Client: The target is the ubiquinol-cytochrome C chaperone from an unclassified Anderseniella, and the sequence may be just one domain of it.
Target sequence: MILKSILSRTQKLNPVRTVYEAIVAQARRPELYSELGVPDTLDGRFDMIILHNDAVMCHMQAGEEADKLFAQALIDELFRDMDRSLREMGVGDMGVGKRVKKMATVYYGRANAYGNARAAGDGSLVAALVRNVFEGDENRTHAAELLAKYAGVMHDAVGLMDRADIRAGKLNLDGLEPVTRIN
Starting binder, 90 residues: MIRKDLDELDDLYDEFSDALDKMDDLDDDDIERELEDLYGEAQDFRDKLAKNRKDDPPPEDDPRDRQLDVRLAQIIWILRYFIPMLEERR

Here is the predicted structure of the unmutated complex.
Amino acid sequence: MILKSILSRTQKLNPVRTVYEAIVAQARRPELYSELGVPDTLDGRFDMIILHNDAVMCHMQAGEEADKLFAQALIDELFRDMDRSLREMGVGDMGVGKRVKKMATVYYGRANAYGNARAAGDGSLVAALVRNVFEGDENRTHAAELLAKYAGVMHDAVGLMDRADIRAGKLNLDGLEPVTRIN
Amino acid sequence: MIRKDLDELDDLYDEFSDALDKMDDLDDDDIERELEDLYGEAQDFRDKLAKNRKDDPPPEDDPRDRQLDVRLAQIIWILRYFIPMLEERR
């Protein structure tokens, strides 16, 4: 019965949240942490979410007004998730300004660095990943190279998707395997 | 024109970074005012960029032009999200 599922249907009609959850699921694939050595910390987890989200944000921002509005709603989900995670860490009752600074610094520094490096296409993404994900450890350069290849594959795959499908909550990432040491 | 626009965007990013560094020394009202000023600057640049594209359209599918859009949007997304957070505290 149609009326019987109204509550369930309301939950399914949040396509922004559905897309965000698909991004988070991809960003938490065990291979990123166990094989590539991304730190399994709050910062490392959000680094991976930002890296994956950037592919979808770039694609939608290049679209029509409806696509750009979707991108705005999608980033709001990321910001809400980040704010919730900071509070759950027991940081206490930080002033709003300090929370704003922390969240903006985390997102801004990573999204800007990754976007600039990808646009340049000159290998600078590897350096950005060493700095942000691997905390400046130059011994992790090979892992950063694999992660950069994976990010490029992610961007290319998302770039081929129909924006109207993404607005409807359809983001199929099943075929996107993290690039590991053994290809 | 795109190179000049990219340089101006870099200046805006530097201003945003400088504002973030100041926040440790500001109360919430002063932080809100700083972010509102940056938001006005970002909106002014967005209007200027739209005018520049109208006057001198970039080549179709120019990746630098797309990068301008995304990078500017990133600043605007941050500012749009966080200014209301500060307003709700008052």
All structures and all effects on binding discussed here come from a prediction model, not from a laboratory measurement.

Client: What does Y13W/L20D do, with both mutations on helix 1?

Consultant: It is a much poorer predicted binder, so the starting design remains the working design. Y13 touches the target's Y108 and N112, and its backbone H-bonds to Y108; W13 has no steady contact. L20 only grazes K101, A104, T105 and Y108, whereas D20 forms a salt bridge with K101. The whole pose shifts, perhaps because a charge replaces a greasy side chain, though the two mutations can't be separated.

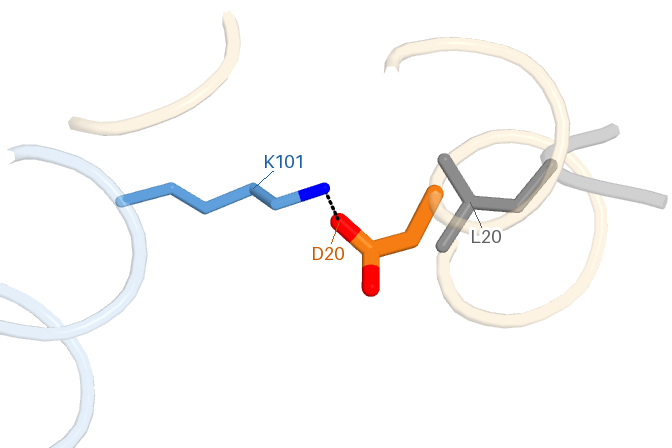
L20D beside the target's K101, with the old binder laid onto the new pose; old side chain gray, new one orange, target residues blue. Only one of the repeated predictions is pictured each time, with dashes for its possible hydrogen bonds; only those that persist from model to model count as bonds in the text.

Client: And W77L/Y81F, on helix 3?

Consultant: The modelled interface deteriorates, and the working design stands. W77 lies against the target's M57, A71, Q72 and I75; L77 keeps only Q72 and I75. Y81 touches D76, F79 and R80, and F81 loses D76. A likely reason is that leucine is too small to cover what tryptophan covered, but the loss of the tyrosine hydroxyl may also matter.

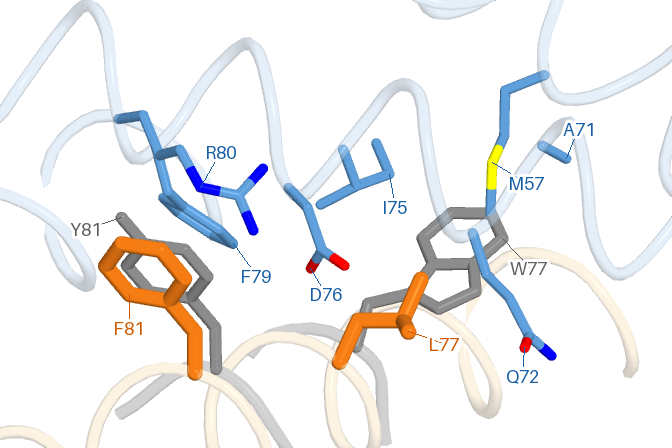
W77L and Y81F, with target residues M57, A71, Q72, I75, D76, F79 and R80.

Client: Next is Q67R/F82L, also on helix 3. How does it compare?

Consultant: It is about level with the working design, which is kept. R67 retains the H-bond to the target's N116 but leaves A119. L82 still rests on V100, M103 and A104, losing only F79. Leucine is smaller than phenylalanine but just as greasy, which may be why so much of this contact survives.

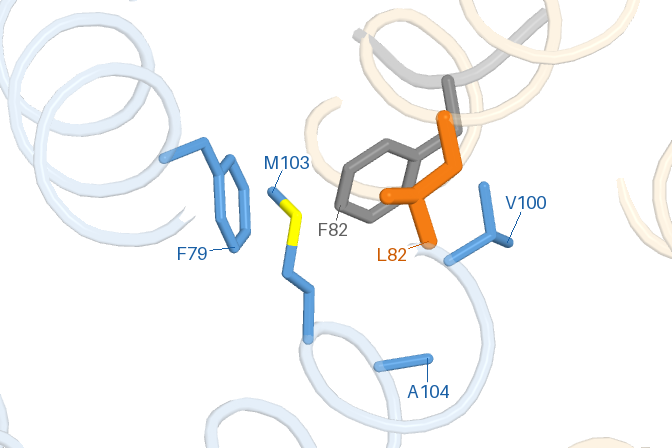
F82L, with target residues F79, V100, M103 and A104.

Client: What about Q74G/F82Y?

Consultant: This mutant is a far poorer predicted binder, and the model no longer settles on a trustworthy placement, so there are no new contacts to interpret. In the working design, Q74 touches the target's A111, and F82 sits among F79, V100, M103 and A104. Glycine tends to loosen a helix, which may contribute, but tyrosine's added hydroxyl could be at fault too. The working design is unchanged.

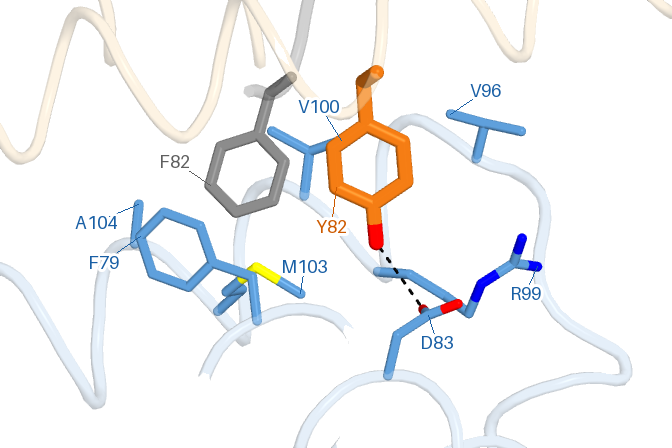
F82Y, with target residues F79, D83, V96, R99, V100, M103 and A104.

Client: F16L is on helix 1 and R66A on helix 3. What happens when they are combined?

Consultant: Binding is predicted to be much the same, and the working design stays. L16 still rests on the target's Y108, as F16 does. A66 gives up R66's contact with A62. The likely reason for so little change is that leucine is also greasy, so Y108 keeps a suitable neighbor.

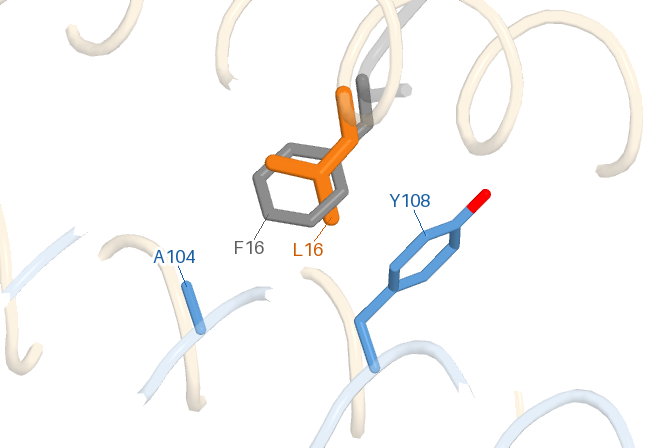
F16L, with target residues A104 and Y108.

Client: Now Q67N/W77Y, both on helix 3.

Consultant: This is a better predicted binder and becomes the working design. Y77 keeps all of W77's contacts, with M57, A71, Q72 and I75 on the target, and adds Q61. It also H-bonds to Q61 and to the backbone of K68. N67 keeps the H-bond to N116 and the contact with A119, and now touches G115. A plausible reason is that tyrosine stays aromatic while its hydroxyl offers polar contacts, though N67 may share the credit.

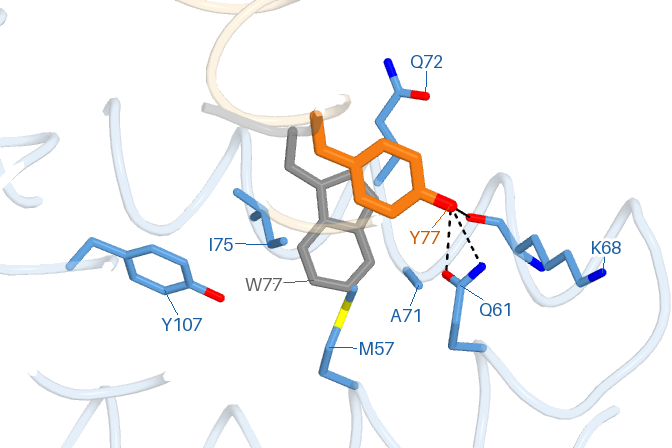
W77Y, with target residues M57, Q61, K68, A71, Q72, I75 and Y107.

Client: From that new working design, what does R71M/I75L do on helix 3?

Consultant: The modelled interface improves again, and this mutant becomes the working design. That is not obvious from the contacts. R71 has a salt bridge with the target's D54, an H-bond to the backbone of A111 and a backbone H-bond of its own to Y108; M71 merely touches G115. L75 rests on Y108 just as I75 does. Elsewhere, Y13 regains its backbone H-bond to Y108, which may offset part of the loss.

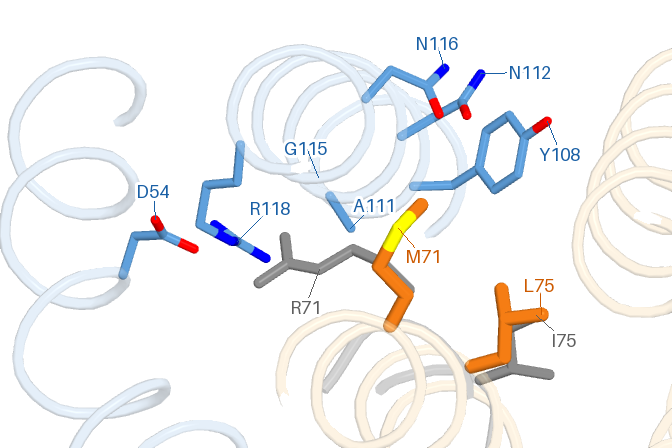
R71M and I75L, with target residues D54, Y108, A111, N112, G115, N116 and R118.

Client: S17V is on helix 1 and Q74R on helix 3. What is the effect?

Consultant: The pair is expected to hurt, so it is not carried forward. V17 still touches the target's Y108, as S17 does. Q74 contacts M57, Y107 and A111 and H-bonds to Y107. R74 gains a salt bridge with D54 and an H-bond to N112, but loses M57 and the H-bond to Y107. The new charge pairing evidently doesn't make up for the whole change, and the contacts don't show why.

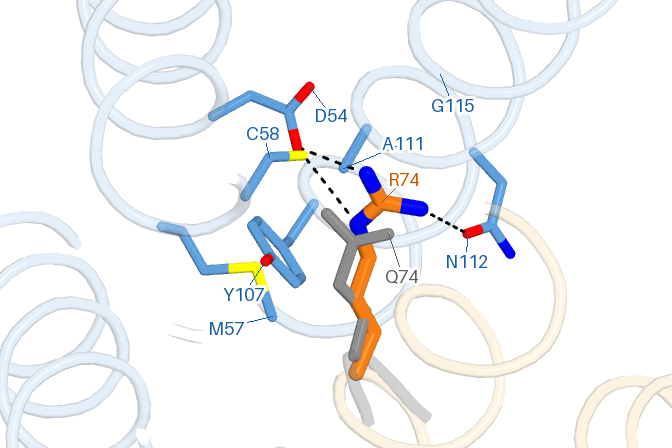
Q74R, with target residues D54, M57, C58, Y107, A111, N112 and G115.

Client: And Q74R with V70L instead, both on helix 3?

Consultant: Again a poorer predicted binder, and the working design holds. L70 keeps V70's contacts with the target's C58 and Q61 and adds M57. R74 again pairs with D54 and H-bonds to N112, while the H-bond to Y107 disappears. Larger, greasy L70 gains contact, so the contacts alone don't account for the result.

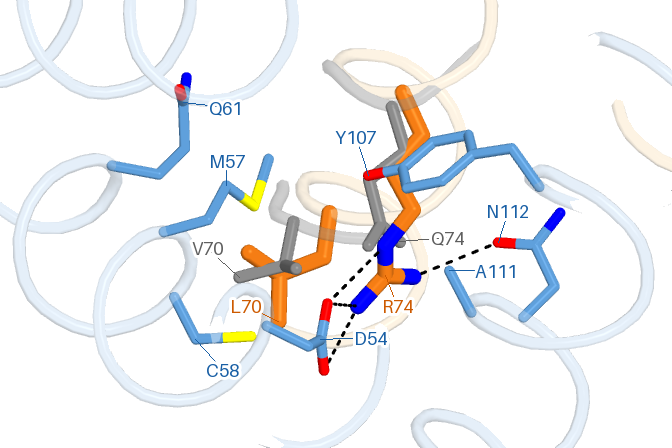
Q74R and V70L, with target residues D54, M57, C58, Q61, Y107, A111 and N112.

Client: What if Q74R is joined by Y81F?

Consultant: The modelled interface deteriorates here too, leaving the working design in place. R74 makes the same salt bridge with the target's D54 and H-bond to N112, and this time keeps M57, but it loses Y107 entirely. F81 holds Y81's contacts with D76, F79 and R80. One possible reason is the lost polar contact with Y107, which all three Q74R mutants share, though none tests Q74R alone.

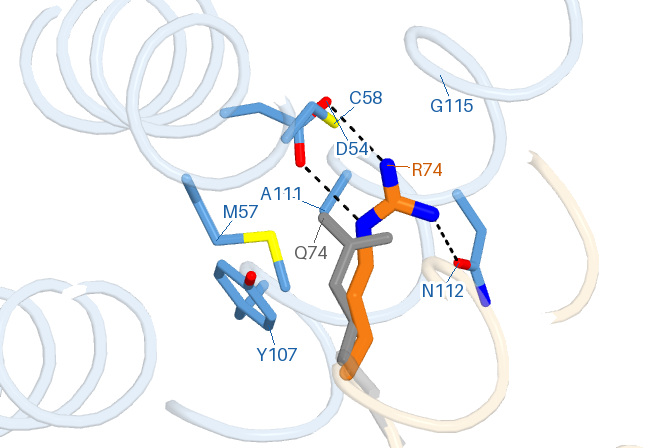
Q74R, with target residues D54, M57, C58, Y107, A111, N112 and G115.

Client: D28N is on helix 2 and L86V near the end of helix 3. How do they fare?

Consultant: Together they make a poorer predicted binder, and the working design stays. D28 only skims the target's V96 and G97, and N28 skims V96 alone. L86 rests on V96 and V100, but V86 reaches only V96. The shorter valine probably fills this greasy patch less well, although D28N can't be ruled out as a contributor.

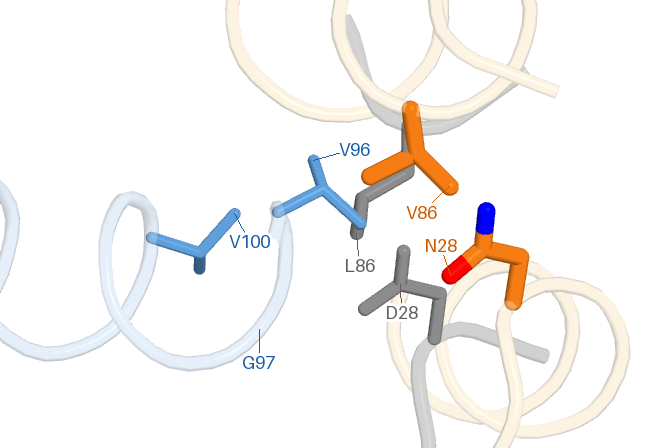
L86V and D28N, with target residues V96, G97 and V100.

Client: What does F16M/N67E do, on helices 1 and 3?

Consultant: It is a far poorer predicted binder and is dropped. M16 keeps F16's contact with the target's Y108. N67 H-bonds to R118 and to the backbone of G115; E67 swaps these for a salt bridge with R118 and contact with A119. Opposite charges should attract, so the contacts don't explain so large a loss.

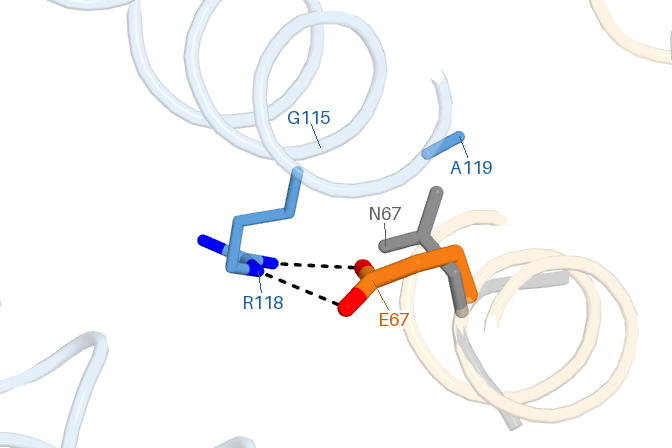
N67E, with target residues G115, R118 and A119.

Client: A73D/Y77L, both on helix 3?

Consultant: Binding is predicted to be much worse, and the working design is retained. A73 rests on the target's Q61, which D73 hardly meets. L77 keeps Q72 and I75 but loses M57, Q61 and A71, along with the H-bonds to Q61 and the K68 backbone. Leucine has neither a ring nor a hydroxyl to replace what tyrosine provides, a likely part of the cause, with D73's charge possibly adding to it.

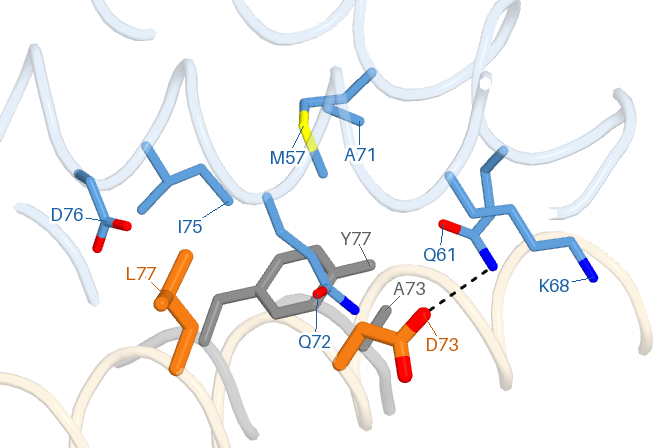
Y77L and A73D, with target residues M57, Q61, K68, A71, Q72, I75 and D76.

Client: Then Q74N/Y81L, again on helix 3?

Consultant: This mutant is expected to hurt, so the working design doesn't change. N74 keeps the H-bond to the target's Y107 but no longer reaches M57 or A111. L81 holds D76 and F79, gains I75 and loses R80. Asparagine is shorter than glutamine, which probably explains its lost contacts, but the share of each mutation is unknown.

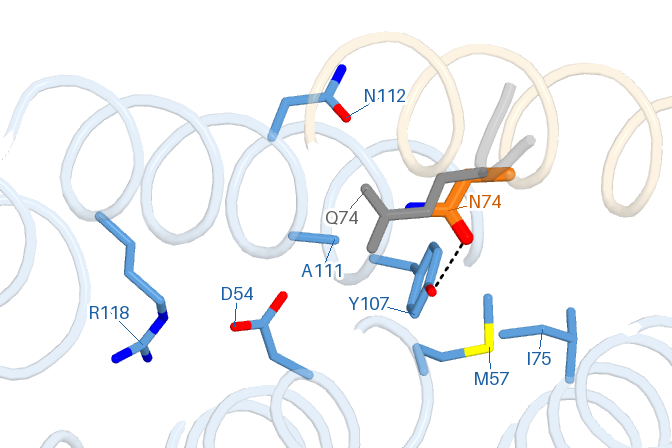
Q74N, with target residues D54, M57, I75, Y107, A111, N112 and R118.

Client: D7K is on helix 1. What happens when it is paired with Y77L?

Consultant: The result is a poorer predicted binder, and the working design remains. Neither D7 nor K7 has steady contact with the target. L77 again keeps only Q72 and I75, losing M57, Q61, A71 and both H-bonds. That points to the missing tyrosine as the likelier cause, though a reversed charge can act at a distance.

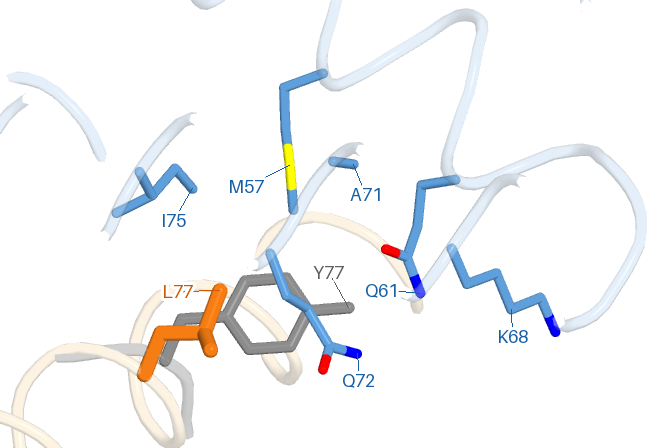
Y77L, with target residues M57, Q61, K68, A71, Q72 and I75.

Client: And D28L/N67T, on helices 2 and 3?

Consultant: The modelled interface deteriorates, and the working design is kept. L28 settles on the target's V96, a firmer contact than D28 has. T67 touches G115 and A119 but loses N67's H-bonds to R118 and the G115 backbone. Those lost polar contacts may outweigh the greasy gain, if D28L itself is harmless.

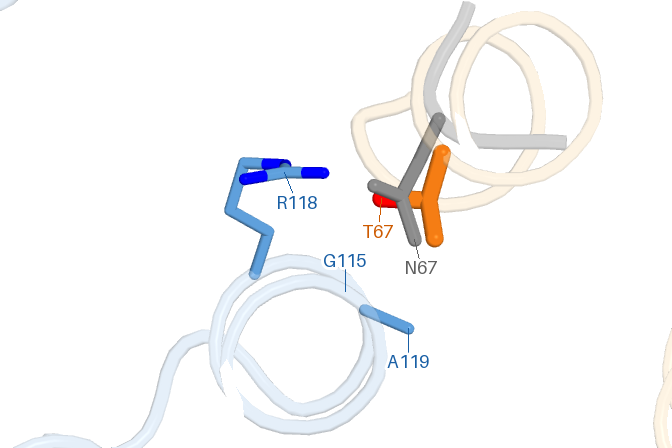
N67T, with target residues G115, R118 and A119.

Client: Which design is the best overall?

Consultant: It is the R71M/I75L mutant built on Q67N/W77Y, and it is a far better predicted binder than the starting design.
Final binder: MIRKDLDELDDLYDEFSDALDKMDDLDDDDIERELEDLYGEAQDFRDKLAKNRKDDPPPEDDPRDRNLDVMLAQLIYILRYFIPMLEERR

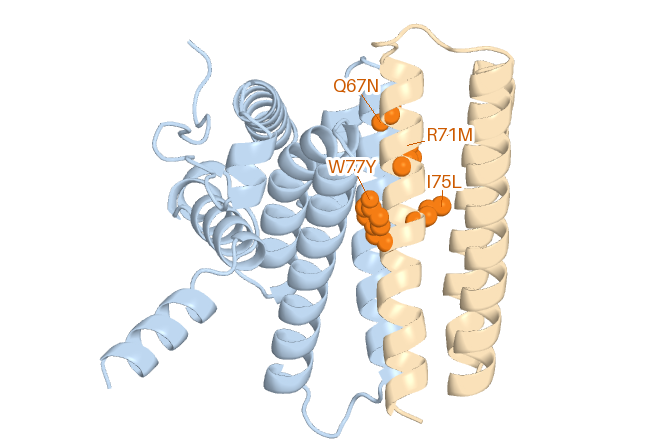
The whole final complex, target pale blue and binder pale orange, with the side chains that differ from the start as orange spheres.

Client: So what does this target want from a binder?

Consultant: The predictions favor a long helix 3 carrying most of the interface, with helix 1 resting on the target's Y108. Position 77 has the clearest lesson: it wants an aromatic side chain, preferably tyrosine, which reaches Q61 and the K68 backbone; all three mutants with leucine there do worse. Position 82 wants a large, greasy side chain among F79, V100, M103 and A104, and leucine seems tolerable. Leucine at 86 suits V96 and V100 and looks safer than valine. Near Y108, position 16 accepts phenylalanine or leucine, and leucine works at 75.

Polar positions need more caution, because every mutation was tried in company. Glutamine at 74, beside Y107, is favored over arginine, asparagine or glycine. Asparagine at 67 is favored over glutamate or threonine, and tyrosine at 81 over phenylalanine or leucine. At 71, uncharged methionine does well despite losing a salt bridge. The predictions advise against placing a charge at 20 or 73, and against assuming that a new salt bridge, such as those from R74 or E67, will improve binding.